The target is an ImmA/IrrE family metallo-endopeptidase from Eubacteriales, possibly a single domain of the protein. The site combines a hydrophobic sheet surface, an exposed strand edge, neighboring loops and part of a helix.

Target sequence: MKTLFKIYEELYKAGVKVYSYNLCDTPAVTIEANKQYAIFFNPNAIHSLADETCIAAHEAGHIMTGTTHKVNSPCEIVARHEEKASRWAIQHVVPHEEYIHALHNGICEVWDLAEYFCVTESFMRKAIHYYQMLEQNES

The binder is a 72-residue minibinder with two helices and a short strand near its C terminus.

Starting sequence: NEEYEEKVDELIEQAFIIAPILYVALKHASDDEKDKIIKKLEKLEEKLKKEVKKVNKEYGGDADVDLLFDFD

The two are predicted to dock like this:
């Protein structure tokens, strides 16, 4: 709850416009025009607080890191943009210090961590992978 | 100029009616259909740019608007 509220507060402060659209099975789309951002959420594809938190954090990640792109951008540019956006989202929803603390308290299975942070298991797997890669590169 | 900025924002809002729908369609499209949808998005952006240029000429503005998207 506090994490999601904080994300929406950041979006509001940044002047981000928020819409509700039927986007089939796509949870959200972020569009930038004239250095202004709009998020189009699909309520029909958002099914839990954990789900909404992950979706909102990811779209906020694109906005806060400036990682939108042209529709025909090369795959390499898109991949770098997704990595930056994902990193922002992970650090804000699953902060590194809180992640380490959870591990020290015996919360170490994906399902258990996902419940602890109120995120989806898919998101938690991404966070775990990111922090494992970060530790390898700092060695 | 407040009126100028309002007119540019109105043009962007018009593009926002269809742009997210086309982008979602692109995500789910086959390879053959992807090219058609990309061209529709490029034409939407081109139309927006042309309309913004007309407003620029009328008001002495210099906005240059691109449509940029997240991925996933």

All structures and outcomes here are computed, and none has been checked by experiment. Each candidate mutates the baseline, the best binder so far, and its mutations carry forward only if it becomes the new baseline.

## Candidate 1

What follows from p.Glu13Asp in the binder's first helix and p.Leu68Gln in its strand?

Prediction: The candidate is predicted to bind worse. The shorter Asp13 keeps the salt bridge to target Lys17 but loses the hydrogen bond to Tyr19. Gln68 gains a hydrogen bond to target Thr68 while giving up leucine's packing against Glu32 and Lys70. Either loss could be responsible.

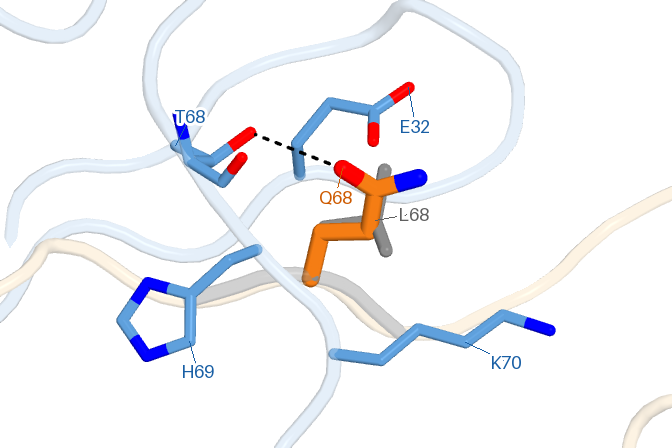
Binder p.Leu68Gln, with the old side chain gray, the new one orange, and target Glu32, Thr68, His69 and Lys70 blue. Each close-up shows one of several predicted models, with close polar atoms joined by dashes; the text counts only contacts that most of the models share.

## Candidate 2

How do three helical leucines fare: p.Glu13Leu, p.Phe16Leu and p.Glu45Leu?

Prediction: The predicted effect is negative. The glutamates' salt bridges to target Lys17 and Lys70 disappear. Where Phe16 lay against target Ile31, Ala33, Ala38 and Phe40, Leu16 reaches only Ile31. Charge pairing and packing both suffer, and their costs cannot be separated.

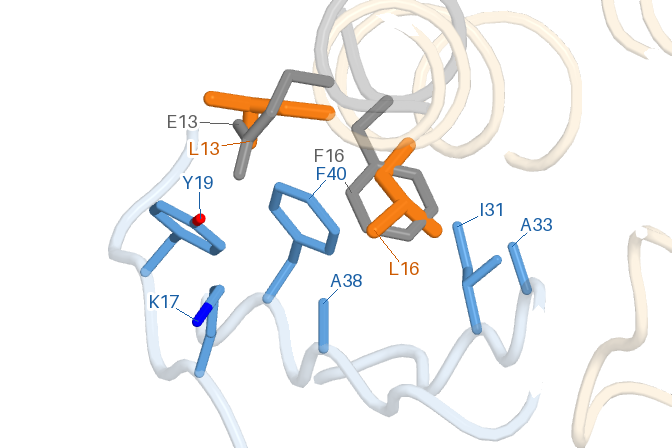
Binder p.Phe16Leu and p.Glu13Leu with target Lys17, Tyr19, Ile31 and Phe40.

## Candidate 3

What if the loop mutations p.Ser30Asn and p.Asp66Glu accompany p.Leu68Asp?

Prediction: This candidate is inferior by the score. Binder position 30 still makes no lasting contact, and Glu66 preserves the salt bridge to target Lys70. Asp68 packs less than leucine and puts a negative charge beside target Glu32, a plausible source of repulsion.

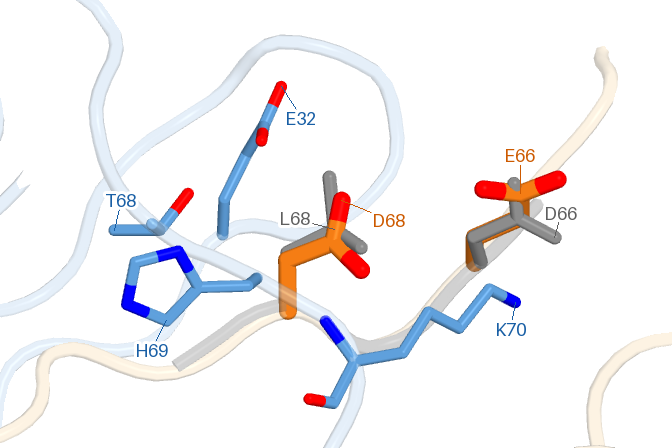
Binder p.Leu68Asp and p.Asp66Glu with target Glu32 and Lys70.

## Candidate 4

What comes of p.Ala19Glu in the first helix and p.Leu67Ile just before the strand?

Prediction: The pair is predicted to destabilize the complex greatly. Both original residues graze the surface around target Ile31, which may be a poor setting for glutamate's charge. The mutant cannot be placed reliably, however, so no new contacts explain the result.

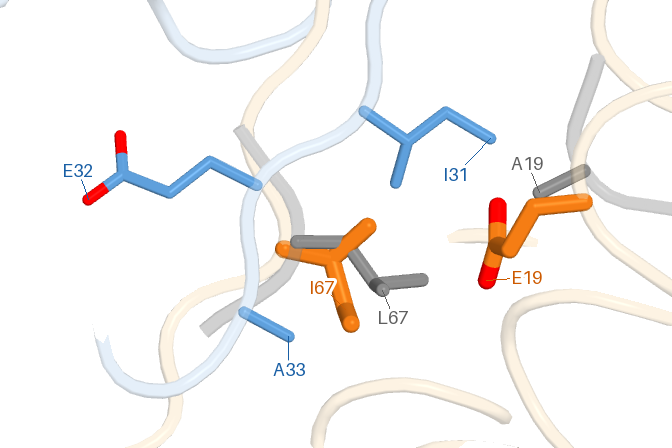
Binder p.Leu67Ile and p.Ala19Glu with target Ile31, Glu32 and Ala33.

## Candidate 5

How does the strand respond to p.Phe69Tyr and p.Asp70Ser?

Prediction: The candidate is predicted to bind better and becomes the baseline. Tyr69 keeps phenylalanine's contacts with target Ile31, His69 and Val71. Ser70 retains the hydrogen bonding to the backbone of target Thr30 while removing a negative charge near Glu59. Relief of repulsion is a likely explanation, though neither mutation is tested alone.

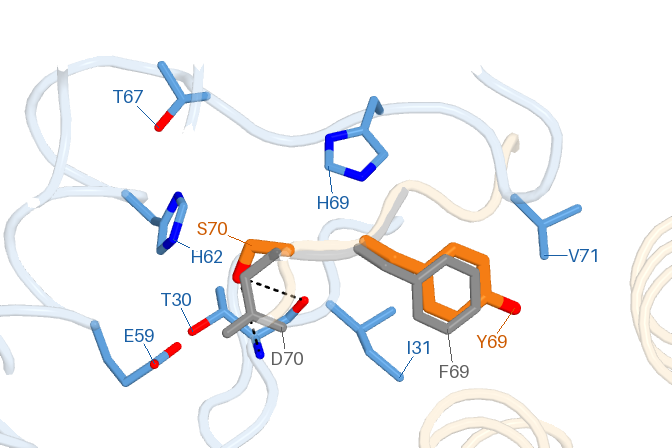
Binder p.Asp70Ser and p.Phe69Tyr with target Thr30, Glu59, His69 and Val71.

## Candidate 6

What happens with p.Ile17Phe and p.Pro20Leu in the first helix, plus p.Phe71Ile in the strand?

Prediction: The predicted effect is positive, and all three enter the baseline. Phe17 rests against target Tyr21, which isoleucine only brushed. Leu20 keeps proline's partners and adds target Leu23 and Val29; leucine also generally suits a helix better. Ile71 settles against target Thr26 and Val29, whereas phenylalanine made only glancing contacts. Together they seem to cover the hydrophobic surface more fully.

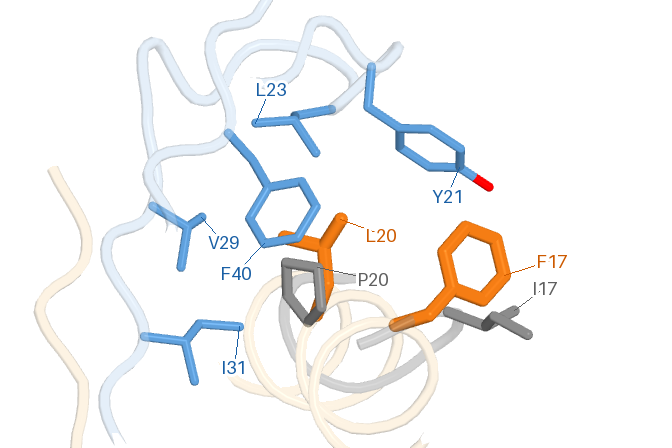
Binder p.Pro20Leu and p.Ile17Phe with target Tyr21, Leu23, Val29 and Phe40.

## Candidate 7

What should we expect from p.Phe16Ser with p.Leu68Thr?

Prediction: The candidate is far inferior by the score. Phe16 spanned target Ile31, Glu32, Ala33, Gln36 and Ala38, while serine scarcely reaches Ile31. Binder Thr68 adds hydrogen bonds to target Glu32 and Thr68. The missing ring is the most visible loss, but this pair does not isolate it.

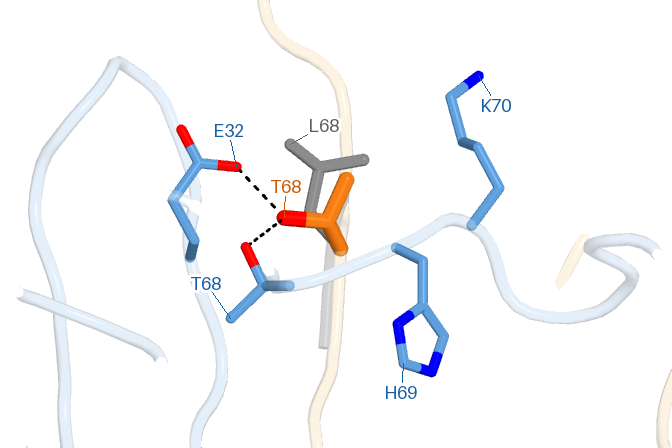
Binder p.Leu68Thr with target Glu32, Thr68, His69 and Lys70.

## Candidate 8

Where do p.Tyr23Asn in the first helix and p.Leu67Phe in the loop lead?

Prediction: This candidate is predicted to bind far worse. Tyr23 lay against target Ile31 and Val71, while Leu67 only skimmed the surface. A small polar asparagine might forfeit that packing, or phenylalanine might crowd the loop, but the mutant has no dependable modelled position from which to judge.

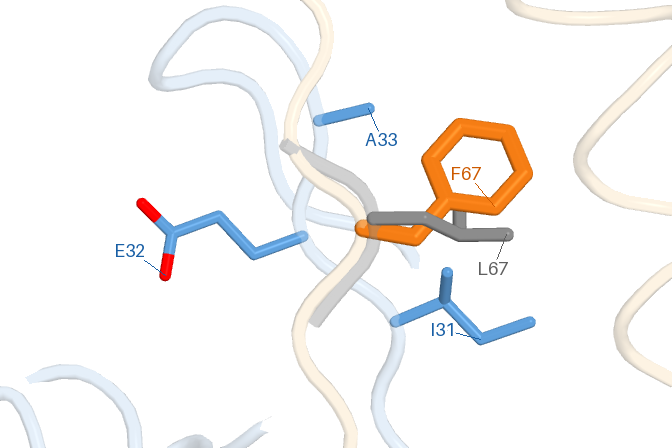
Binder p.Leu67Phe with target Ile31, Glu32 and Ala33.

## Candidate 9

What about p.Val65Thr in the loop and p.Tyr69His in the strand?

Prediction: Predicted binding is about the same, so the baseline stays. Thr65, like valine, hardly meets target Ala33 and Asn34. The new histidine packs less than tyrosine but preserves backbone pairing with target His69 and contact with Val71, which may matter more than the type of ring.

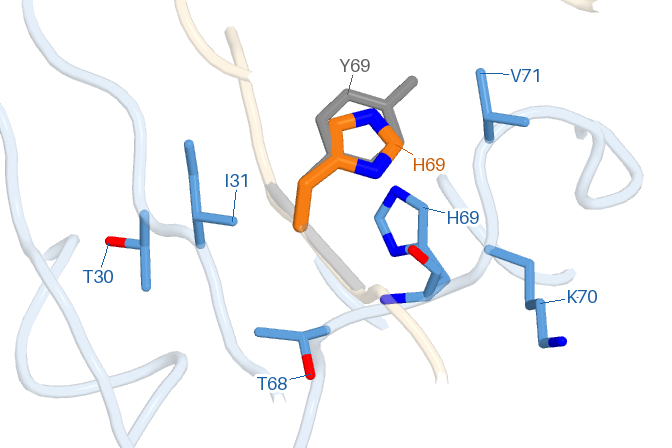
Binder p.Tyr69His with target His69, Lys70 and Val71.

## Candidate 10

How do two polar rings fare, p.Phe16Tyr and p.Leu68His?

Prediction: The predicted effect is strongly negative. Tyr16 keeps most of phenylalanine's packing and hydrogen-bonds to the backbone of target Ala33 and Gln36. His68 keeps leucine's partners and adds a hydrogen bond to target Glu32. Binder Asp66 loses packing against target Lys70, but the contacts do not explain so large a drop.

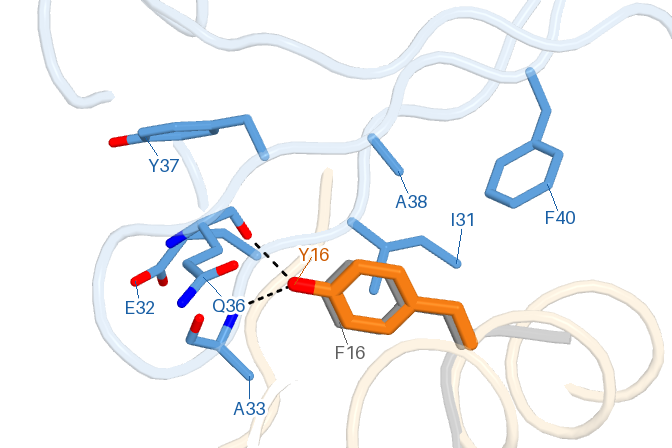
Binder p.Phe16Tyr with target Ile31, Ala33, Gln36 and Ala38.

## Candidate 11

What results from combining p.Leu20Asn with p.Leu68Phe?

Prediction: The combination is predicted to destabilize the complex severely. Asn20 retains target Phe40 but loses Tyr21, Leu23, Val29 and Ile31, whereas Phe68 keeps leucine's partners. A polar amide probably suits that hydrophobic patch poorly, although extra bulk in the strand may also contribute.

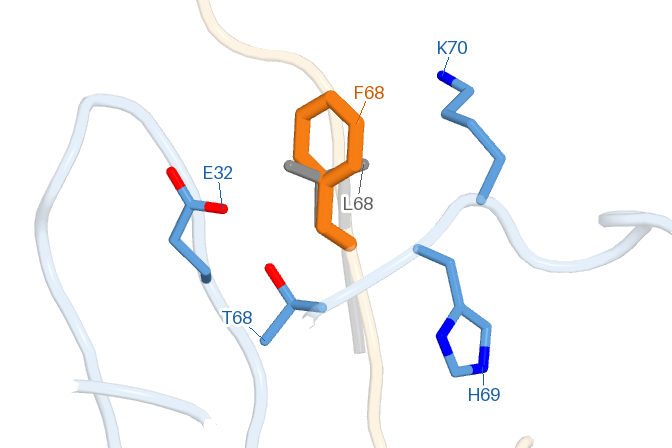
Binder p.Leu68Phe with target Glu32, Thr68, His69 and Lys70.

## Candidate 12

What if p.Asp9Ser, early in the first helix, accompanies p.Leu68Thr?

Prediction: The candidate is superior by the score and becomes the baseline. Ser9 keeps a hydrogen bond to target Gln36 and adds one involving the backbone. Binder Thr68 preserves strand pairing and most of leucine's packing while hydrogen-bonding to target Glu32 and Thr68. Binder Ser70 also gains a hydrogen bond to target Glu59. Threonine's hydroxyl and preference for strands plausibly help, but the gain belongs to the pair.

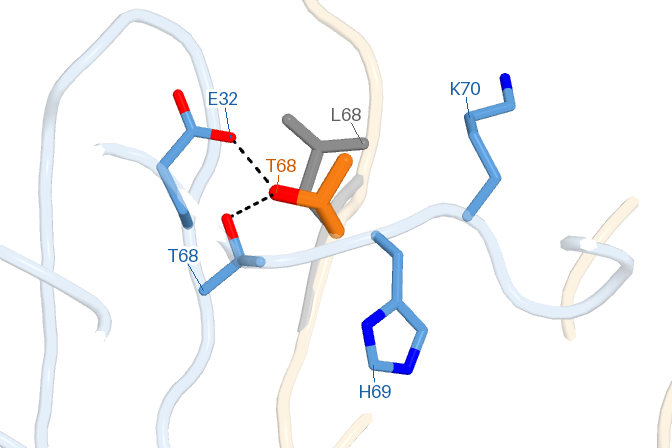
Binder p.Leu68Thr with target Glu32, Thr68, His69 and Lys70.

## Candidate 13

How does p.Phe16Ser fare alongside p.Asp32Gly and p.Glu42Leu in the second helix?

Prediction: The candidate is predicted to bind worse. Of the ring's broad footprint, Ser16 retains only target Ile31. Leu42 trades a hydrogen bond to target Asn72 for contact with Val71. Binder position 32 has no persistent contact before or after.

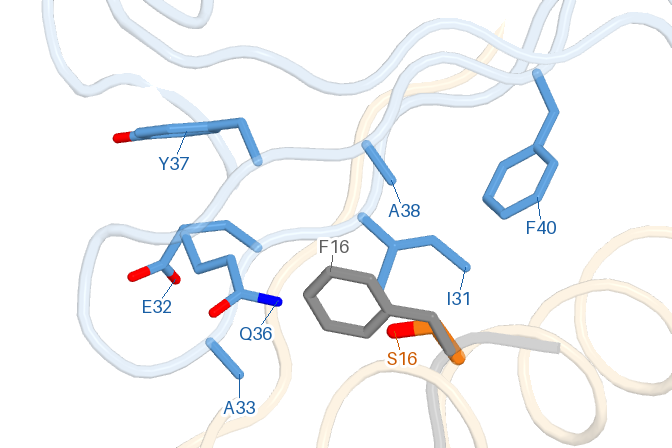
Binder p.Phe16Ser with target Ile31, Ala33, Tyr37 and Ala38.

## Candidate 14

What is the net effect of p.Leu20Ile, p.Asp66Ala and the C-terminal p.Asp72Asn?

Prediction: The predicted effect is roughly neutral, and the baseline stays. Ile20 keeps leucine's partners and adds target Ile31. Target Lys70 loses its salt bridges to binder positions 66 and 45. Asn72 gives up backbone pairing with target Ala28 but removes a like charge near Glu59. Gains and losses may cancel.

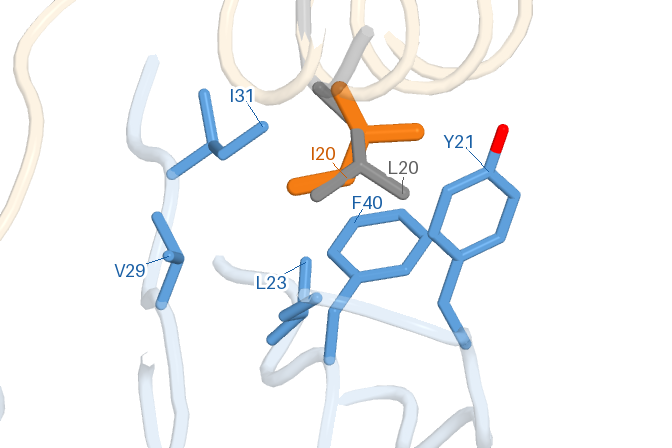
Binder p.Leu20Ile with target Tyr21, Leu23, Val29, Ile31 and Phe40.

## Candidate 15

What do p.Phe16Ser and p.Glu42Leu do as a pair?

Prediction: They are predicted to destabilize the complex. Ser16 loses the ring's packing and only grazes target Ile31, and Leu42 again exchanges target Asn72 for Val71. The setback in candidate 13 therefore does not require its glycine.

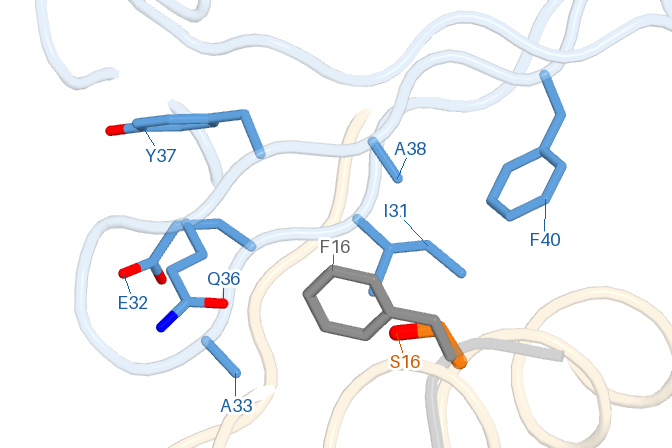
Binder p.Phe16Ser with target Ile31, Ala33, Tyr37 and Ala38.

## Candidate 16

What happens when p.Phe16Ile joins p.Glu45Trp?

Prediction: By the score, the result is far inferior. Ile16 meets target Ile31 and Phe40 but leaves the ring's other partners. Trp45 loses the salt bridge to target Lys70 and finds no stable replacement. Binder Ser9 also loses its hydrogen bonds to target Gln36, so the cost may be spread across both helices.

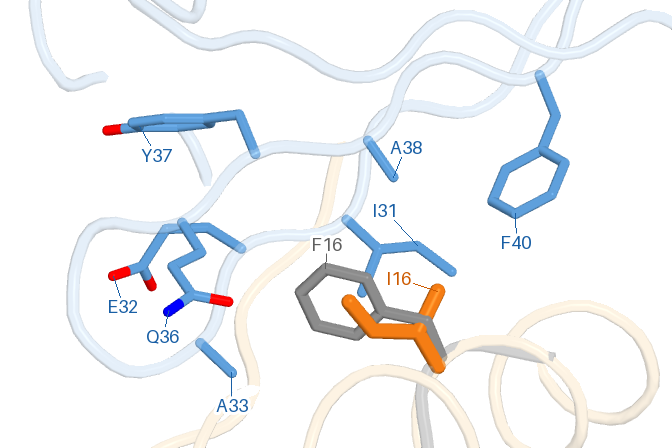
Binder p.Phe16Ile with target Ile31, Gln36 and Phe40.

## Candidate 17

How does p.Phe16Ser fare with p.Leu41Ile in the second helix?

Prediction: Predicted binding is essentially unchanged, and the baseline stays. Ile41 keeps leucine's contact with target Val71, while Ser16 retains only target Ile31. The contacts do not explain why losing the ring is tolerated here. Comparison with candidate 15 suggests that binder Glu42 matters and that serine's cost depends on the accompanying mutations.

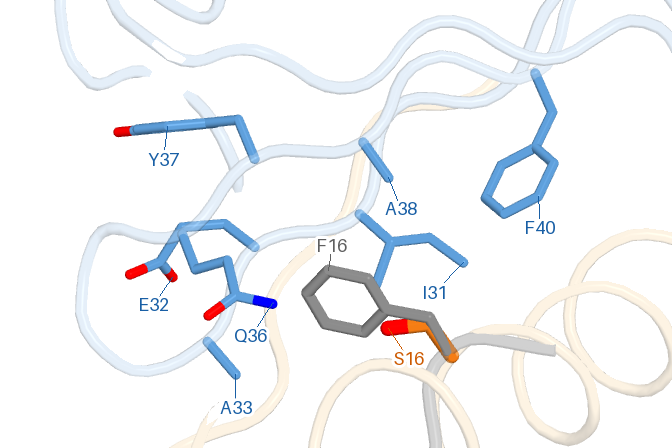
Binder p.Phe16Ser with target Ile31, Ala33, Tyr37 and Ala38.

## Candidate 18

What follows from p.Leu26Phe and p.Glu45Met in the helices, together with p.Asp72Ser?

Prediction: The candidate is predicted to bind much worse. Phe26 loses a faint contact with target Val71, and Met45 cannot form the salt bridge to Lys70. Ser72 loses contact with target Pro27 but keeps pairing with Ala28 and hydrogen-bonds to Glu59. Binder His28 and Ile38 also release target Asp25 and Val71, respectively, so losses along the helices may outweigh any gain at the terminus.

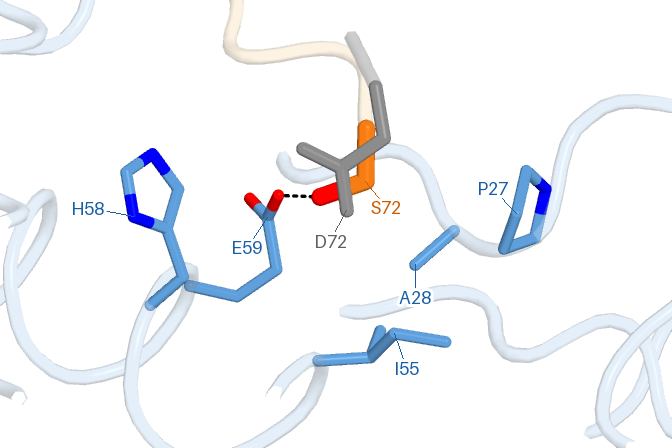
Binder p.Asp72Ser with target Pro27, Ala28 and Glu59.

## What the target asks of a binder

The best design overall is candidate 12, predicted to bind far better than the start and with a confidently modelled interface. It carries p.Asp9Ser, p.Ile17Phe, p.Pro20Leu, p.Leu68Thr, p.Phe69Tyr, p.Asp70Ser and p.Phe71Ile.

Final sequence: NEEYEEKVSELIEQAFFIALILYVALKHASDDEKDKIIKKLEKLEEKLKKEVKKVNKEYGGDADVDLTYSID

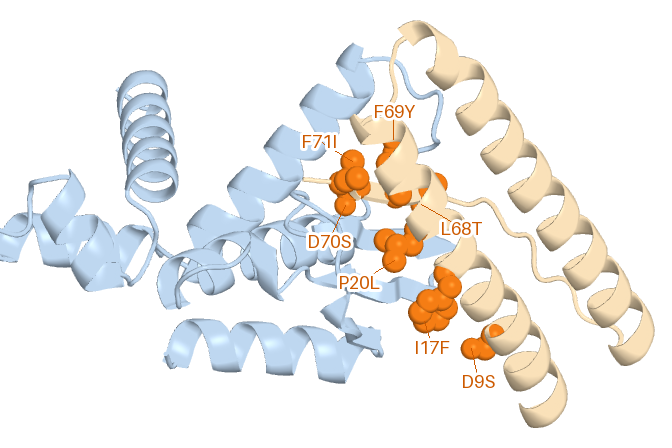
The whole final complex, with the target pale blue, the binder pale orange and side chains that differ from the start as orange spheres.

The predictions favor a hydrophobic face on the first helix. Binder Phe16, Phe17, Tyr23 and leucine or isoleucine at position 20 cover the surface around target Tyr21, Val29, Ile31 and Phe40. Phenylalanine is the safest choice at binder position 16, although serine is tolerated in one combination.

They also favor a strand that pairs with the backbone of target Thr30, Glu32 and His69. In the binder this means threonine at 68, a ring at 69, a small neutral hydrogen-bonding residue at 70 and isoleucine at 71. Around this core, binder Ile38 and Leu41 rest against target Val71, while binder Ser9, Glu13, Glu42 and Glu45 supply polar partners for target Gln36, Tyr19, Asn72 and Lys70, respectively.

The predictions argue against acidic binder residues at 68 and 70, near target Glu32 and Glu59, against asparagine at binder positions 20 and 23, and against hydrophobic replacements for the interface glutamates. Every candidate combines mutations, so these preferences for single positions remain inferences.